Student: The target is a protein-N(Pi)-phosphohistidine--sugar phosphotransferase from Bacillota, possibly just one domain: MAKRVRIIVACGSGVATSTLASQDVISVAEEYGVDYTLNKCSMVQLPSMSQTADLVLTTNNYKGDLDTPHMSVMGFVTGIGKDKLRQTLGDKLVEIANS

The starting design is a 94-residue minibinder: SSLKEKALEVLEKIMPRVGDPELAEKYYKKAEKIFEKAENDPSAFIEAIKLLAEFLKEVPEKYIDEEMFELIDEFLDLIDEMAYEVLLRLLENN

Computed backbone of the complex, before any changes:
Amino acid sequence: MAKRVRIIVACGSGVATSTLASQDVISVAEEYGVDYTLNKCSMVQLPSMSQTADLVLTTNNYKGDLDTPHMSVMGFVTGIGKDKLRQTLGDKLVEIANS
Amino acid sequence: SSLKEKALEVLEKIMPRVGDPELAEKYYKKAEKIFEKAENDPSAFIEAIKLLAEFLKEVPEKYIDEEMFELIDEFLDLIDEMAYEVLLRLLENN
């Protein structure tokens, strides 16, 4: 009985990069059969909004400290290492959904 | 200097790293044209991000070091700031 994964996609000023990255995040969740919600936020909102999320995905090189699991998805924006990023994200989503 | 000038300066640091000055110049000129359109059309900032992604396909991943990664991060942050500013201006005019 896998749970719905609450995903936040966060970026600096919050428009172009999060929009592009969210397309790939959704694609990965659907490919791996993971039920999800997705919300976007800015880095300013992230400390508050991360408390309601199961996974935080950043489109930049976020170096902050969060209790919520987080990883960079800059590779979806740049195309660098995209195949490995899809696999890493998919495995993480399945892990969270079955936790 | 303006956000556009800062973004172009970062591109000047990114694009020569493939060691092909004709390729670097080609992509830089495309970026300049995109940024001119973007002053009145925030969808052009998506074109700028896609242009960077196309350029990076010309760069083997082994040459994407920590310095290059930080330059890419800086460029993307500048693009997001410009897109946000243009979007706010357009919303205020509605």

Where do they meet?

Tutor: Every structure and binding outcome here is computed, and none is measured. The site includes the target's stretch from Cys11 to Leu20, a loop carrying Asn60, Asn61 and Lys63, and a patch formed by Met74, Val77, Thr78 and Ile80. From the binder's third helix, Ile46, Ile49, Ala53 and Leu56 make contact, followed by Ile64 in a loop. Its fourth helix contributes Asp73, Leu76, Asp80 and Tyr84.

Student: I'll call the best design so far the reference, and every swap is in the binder. Is aspartate 77 to glutamate worth pursuing?

Tutor: Not for binding, which is predicted to be about unchanged. Asp77, in the fourth helix, only grazes the target's Asn60, and the longer glutamate finds no lasting partner. Aspartate stays.

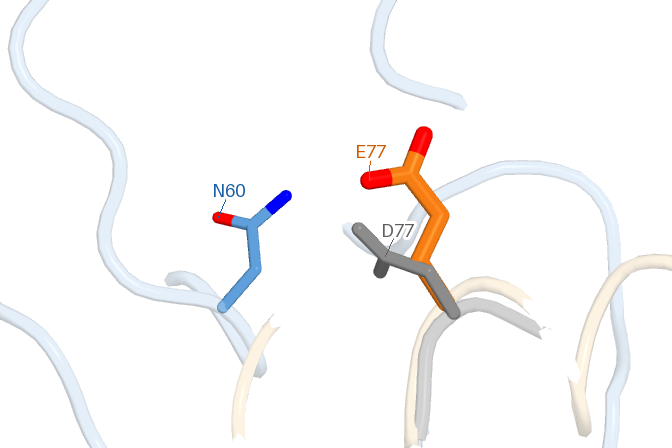
Aspartate 77 to glutamate near the target's Asn60, with the old side chain gray, the new one orange and target residues blue. Dashes in these pictures mark polar contacts in a single prediction; the discussion ignores those that don't recur across predictions.

Student: How does glutamate 61 to tyrosine rank against the reference?

Tutor: Below it in predicted binding. Glu61 sits in a loop without any persistent target contact, and with tyrosine the complex cannot be modelled reliably. The contacts don't explain the loss. Glutamate stays.

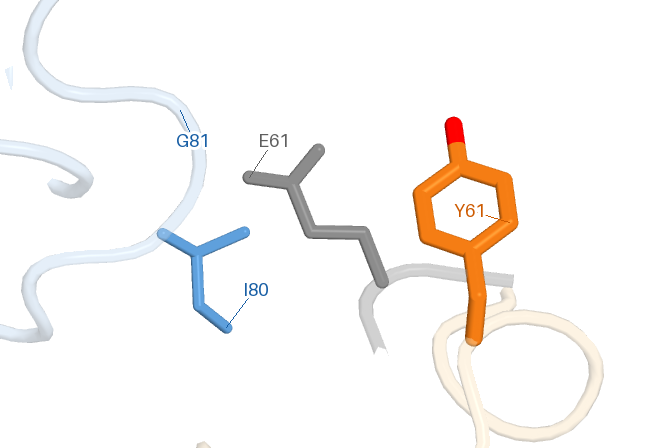
Glutamate 61 to tyrosine, with the target's Ile80 and Gly81.

Student: Phenylalanine 69 to methionine: good idea or bad?

Tutor: Good, as predicted affinity rises. In the fourth helix, Phe69 only brushes the target's Met74, whereas methionine rests against both Met74 and Ile80. The binder's Ile72 also reaches Met74, though its Asp73 stops pressing on Asn61. A flexible chain probably fits this greasy patch better than a rigid ring. This becomes the reference.

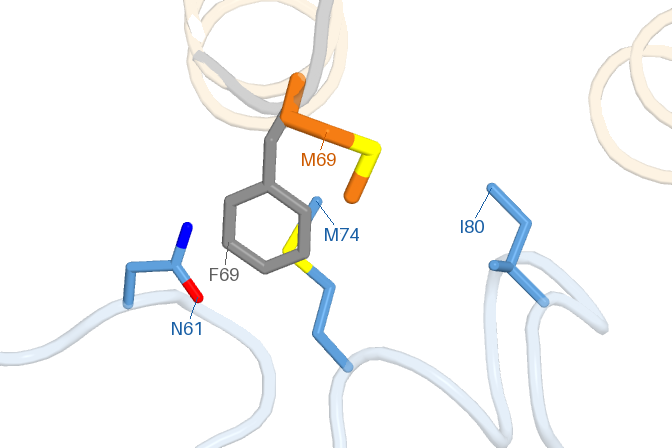
Phenylalanine 69 to methionine, with the target's Asn61, Met74 and Ile80.

Student: If the reference acquires aspartate 73 to serine, which way does binding move?

Tutor: Upward, by prediction. One turn further along the helix, Asp73 lies against the target's Asn60 and Met74. Serine keeps Met74, nestles against Asn61 and hydrogen-bonds to its backbone. The binder's Glu70 now bonds to Asn61 and its Asp77 to Asn60, although Ile72 loses Met74. The smaller residue seems to let its neighbours engage the asparagine loop. Serine carries forward.

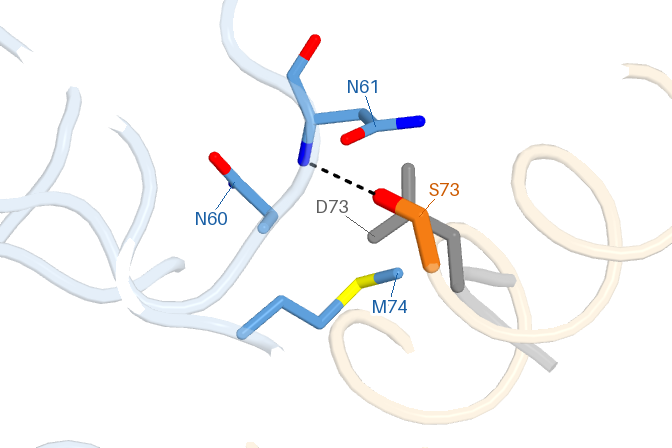
Aspartate 73 to serine, with the target's Asn60, Asn61 and Met74.

Student: Is serine 73 to histidine worth pursuing?

Tutor: No, it is predicted to bind far worse. Histidine still touches the target's Asn61 and Met74, but the backbone hydrogen bond disappears, as do the bonds from the binder's Glu70 and Asp77. The ring plausibly holds the helix away from the loop. Serine stays.

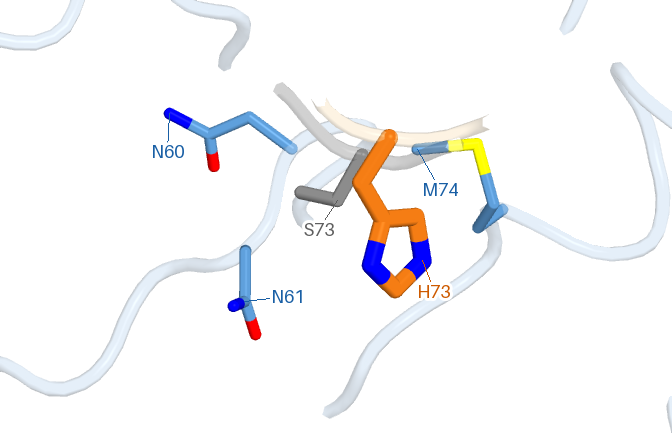
Serine 73 to histidine, with the target's Asn60, Asn61 and Met74.

Student: Where does aspartate 80 to threonine rank?

Tutor: Far below the reference in predicted binding. Asp80, in the fourth helix, sits against the target's Cys11 and Thr17, hydrogen-bonding to the Thr17 side chain and the backbone of Ala16 and Thr17. Backbone NH groups at the start of a helix welcome a negative charge, which threonine cannot supply. That may be why no dependable complex emerges. Aspartate stays.

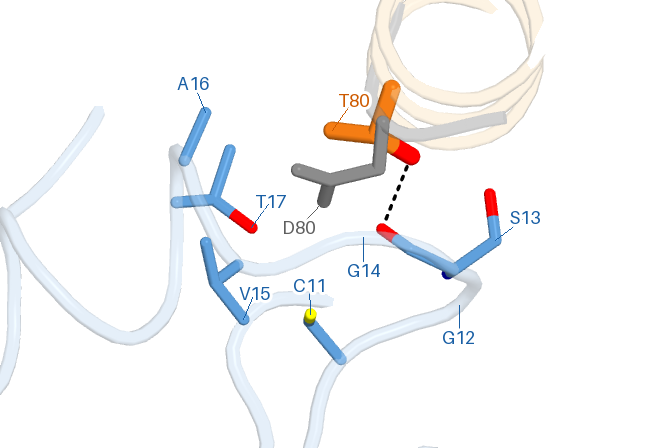
Aspartate 80 to threonine, with the target's stretch from Cys11 to Thr17.

Student: Good idea or bad: tyrosine 84 to leucine?

Tutor: Neither, really, since modelled binding holds steady. Both side chains lean on the target's Ser13 from late in the fourth helix, so the ring and hydroxyl appear dispensable. The reference keeps tyrosine.

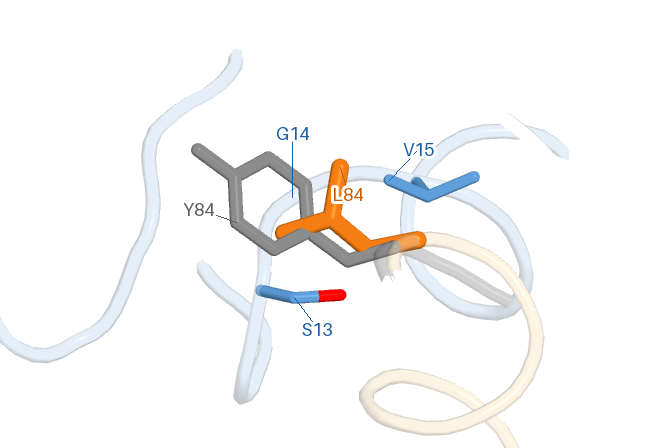
Tyrosine 84 to leucine, with the target's Ser13, Gly14 and Val15.

Student: Suppose the reference takes methionine 69 to leucine. Where does binding go?

Tutor: Probably nowhere, as the prediction is flat. In the current reference, Met69 contacts just the target's Met74, and leucine does likewise. The binder's Ile72 regains Met74 while its Glu70 loses the bond to Asn61, perhaps an even trade. Methionine stays.

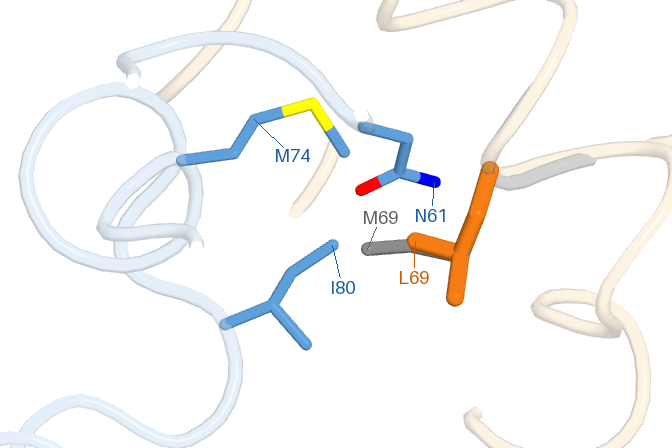
Methionine 69 to leucine, with the target's Asn61, Met74 and Ile80.

Student: Is a design combining leucine 56 to tyrosine, methionine 69 to isoleucine and glutamate 70 to valine worth pursuing?

Tutor: No, predicted binding is far worse. In the reference, Leu56 covers the target's Thr78 and Ile80, Met69 meets Met74, and Glu70 bonds to Asn61. The variant has no trustworthy placement. Tyrosine may crowd its patch, isoleucine branches near the backbone, and valine cannot make that hydrogen bond, but the blame can't be apportioned. None is kept.

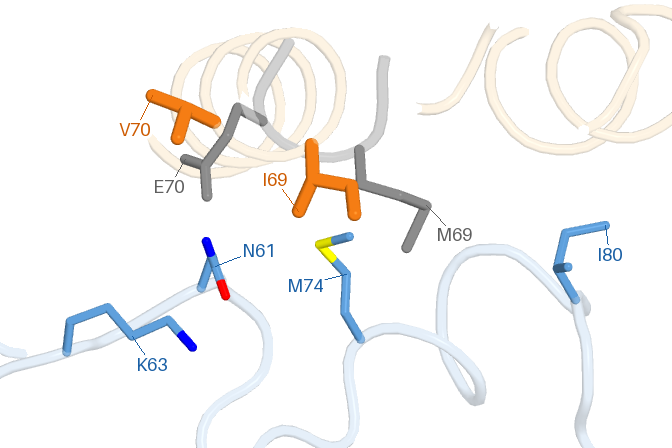
Methionine 69 to isoleucine and glutamate 70 to valine, with the target's Asn61, Lys63, Met74 and Ile80.

Student: How do proline 16 to alanine, phenylalanine 45 to alanine and glutamate 70 to aspartate rank together?

Tutor: Above the reference in predicted binding. Asp70 keeps the hydrogen bond to the target's Asn61 and adds a salt bridge with Lys63. Position 16, in the first helix, has no stable target contact either way. In the third helix, Ala45 skims the target's Ala16, where phenylalanine had no regular contact. The binder's Ile72 returns to Met74, and its Ile49 lets go of Ala16 and Thr17. The salt bridge is an appealing explanation, but no swap is tested alone. All three carry forward.

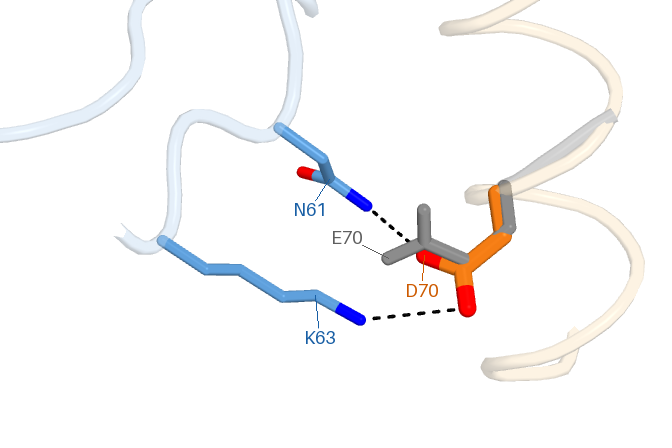
Glutamate 70 to aspartate, with the target's Asn61 and Lys63.

Student: Is lysine 50 to arginine a good idea or a bad one?

Tutor: Neither, with expected binding about the same. Although position 50 lies in the third helix, neither positive side chain holds on to the target. Lysine stays.

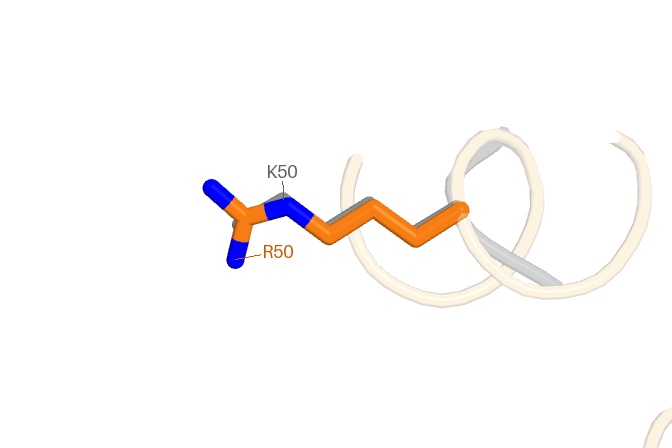
Lysine 50 to arginine, with no target residue near enough to draw.

Student: If the reference gains methionine 69 to arginine, aspartate 70 to tyrosine and leucine 87 to isoleucine, which way does binding move?

Tutor: Sharply downward, the prediction says. Arg69 still reaches the target's Met74, but brings charge to a greasy patch. Tyr70 only grazes Asn61, giving up the hydrogen bond and the Lys63 salt bridge. Late in the fourth helix, Leu87 rests on the target's Val15, which isoleucine scarcely reaches. The binder's Ser73 also loses Met74. Any of these could contribute, and the reference stands.

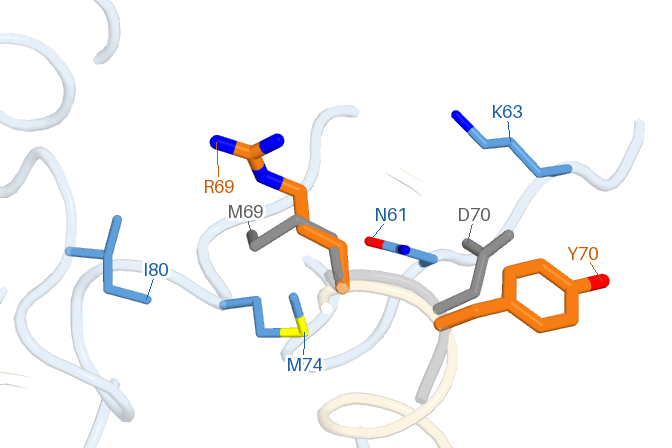
Methionine 69 to arginine and aspartate 70 to tyrosine, with the target's Asn61, Lys63, Met74 and Ile80.

Student: Is it worth pursuing alanine 45 to glutamine, methionine 69 to tyrosine and aspartate 80 to lysine together?

Tutor: No, the design is predicted to bind far worse, and its position on the target is uncertain. The swaps enlarge a residue beside the target's Ala16, return a ring to the spot by Met74, and reverse the charge facing the Ala16 and Thr17 backbone. Given the threonine result, losing Asp80 could be enough, though this design doesn't isolate it. None is kept.

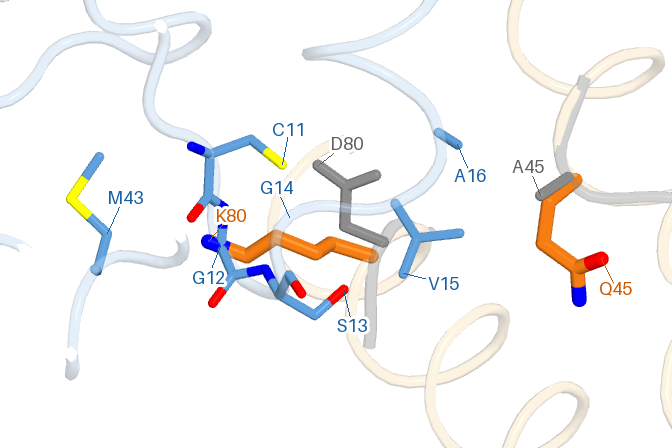
Aspartate 80 to lysine and alanine 45 to glutamine, laid onto the reference's pose, with the target's Cys11 to Ala16 and Met43.

Student: How does isoleucine 64 to phenylalanine rank?

Tutor: Level with the reference in predicted binding. Either loop residue lies against the target's Ile80, and with phenylalanine the binder's Met69 touches Ile80 too. There seems to be room for a ring but no clear reward, so isoleucine stays.

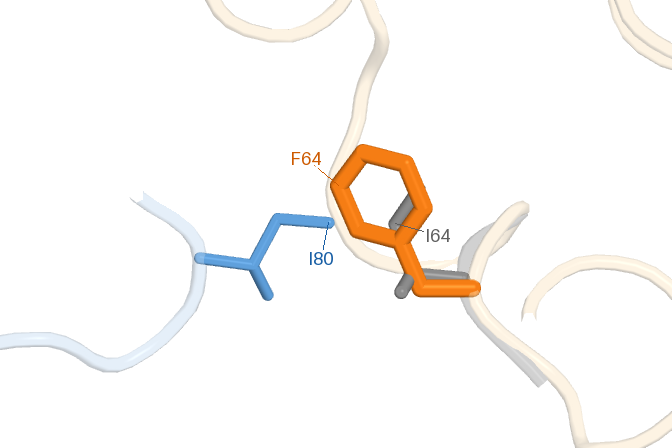
Isoleucine 64 to phenylalanine, with the target's Ile80.

Student: Isoleucine 49 to methionine: good or bad?

Tutor: Bad, as predicted binding drops. From the third helix, Ile49 contacts the target's Leu20, while methionine also reaches Ala16, Thr17 and Val77. However, the binder's Asp80 picks up contact with Ala16 and hydrogen bonds to Ser13, and loses its bond to the Thr17 side chain. That rearrangement may cost more than the extra packing earns. Isoleucine stays.

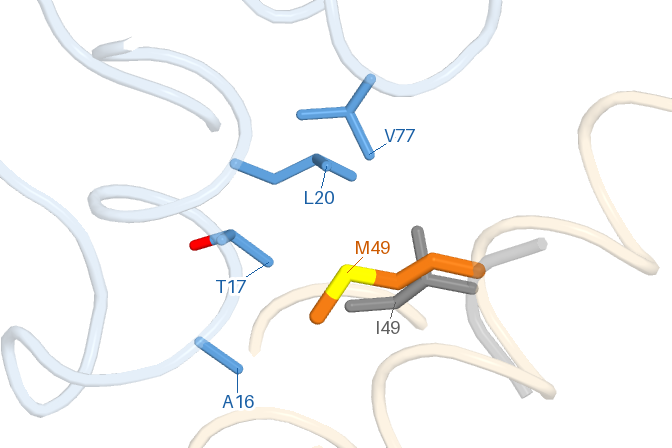
Isoleucine 49 to methionine, with the target's Ala16, Thr17, Leu20 and Val77.

Student: If the reference acquires aspartate 80 to arginine, where does binding go?

Tutor: Steeply downward in the prediction, with no credible bound arrangement. Arginine is long, positive and a hydrogen-bond donor, while the backbone of the target's Ala16 and Thr17 appears to need a compact acceptor. That reading fits threonine and lysine too. Aspartate stays.

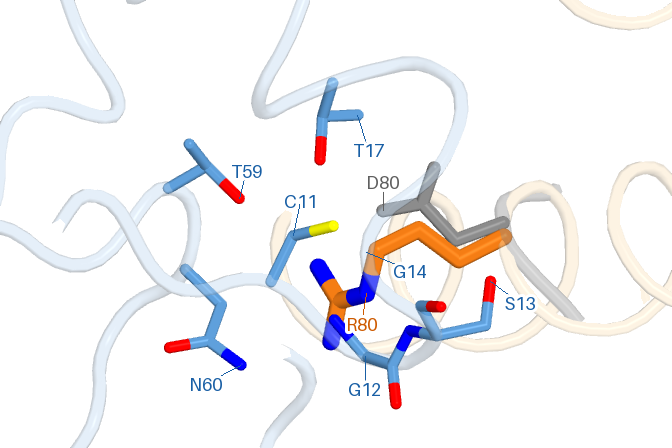
Aspartate 80 to arginine, laid onto the reference's pose, with the target's Cys11 to Gly14, Thr17, Thr59 and Asn60.

Student: Which design is best overall?

Tutor: The one carrying Ala16, Ala45, Met69, Asp70 and Ser73. It is predicted to bind far better than the start, with a confidently modelled interface.

Its sequence is: SSLKEKALEVLEKIMARVGDPELAEKYYKKAEKIFEKAENDPSAAIEAIKLLAEFLKEVPEKYIDEEMMDLISEFLDLIDEMAYEVLLRLLENN

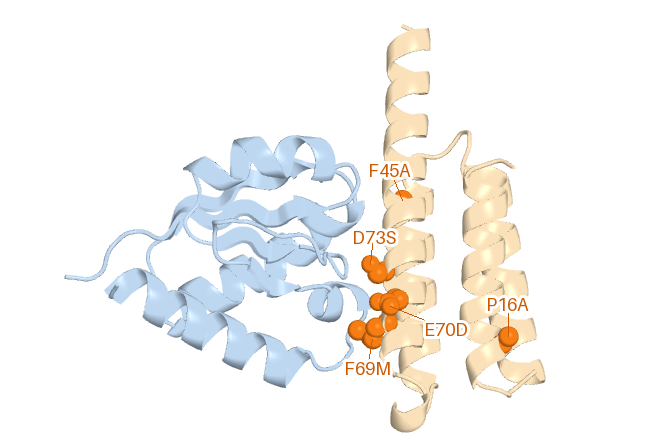
The whole final complex, with the target pale blue, the binder pale orange and side chains that differ from the start as orange spheres.

Student: So what does this target want from a binder?

Tutor: The predictions favor an aspartate at binder position 80, facing the target's Ala16 and Thr17. At the target's Asn60, Asn61 and Lys63, they favor a small serine at 73 flanked by acidic residues, with Asp70 and Asp77 in the best design.

Around these polar contacts they favor nonpolar packing. The binder's Ile46 and Ile49 meet the target's Leu20, its Ala53, Leu56 and Ile64 cover Thr78 and Ile80, and its Ile72 and Leu76 lie against Met74, as does methionine or leucine at 69. Tyr84 and Leu87 cover the target's Ser13 and Val15. Several of these are never varied alone, so their importance is inferred from contacts. Positions 50, 64 and 84 tolerate the swaps tried.

The predictions argue against replacing Asp80, putting bulk at 73, and using tyrosine at 61 or methionine at 49. Designs that remove the acid at 70 also fare poorly, though always alongside other swaps. Extra contact is not automatically a predicted gain, especially when it disturbs the hydrogen bonds already in place.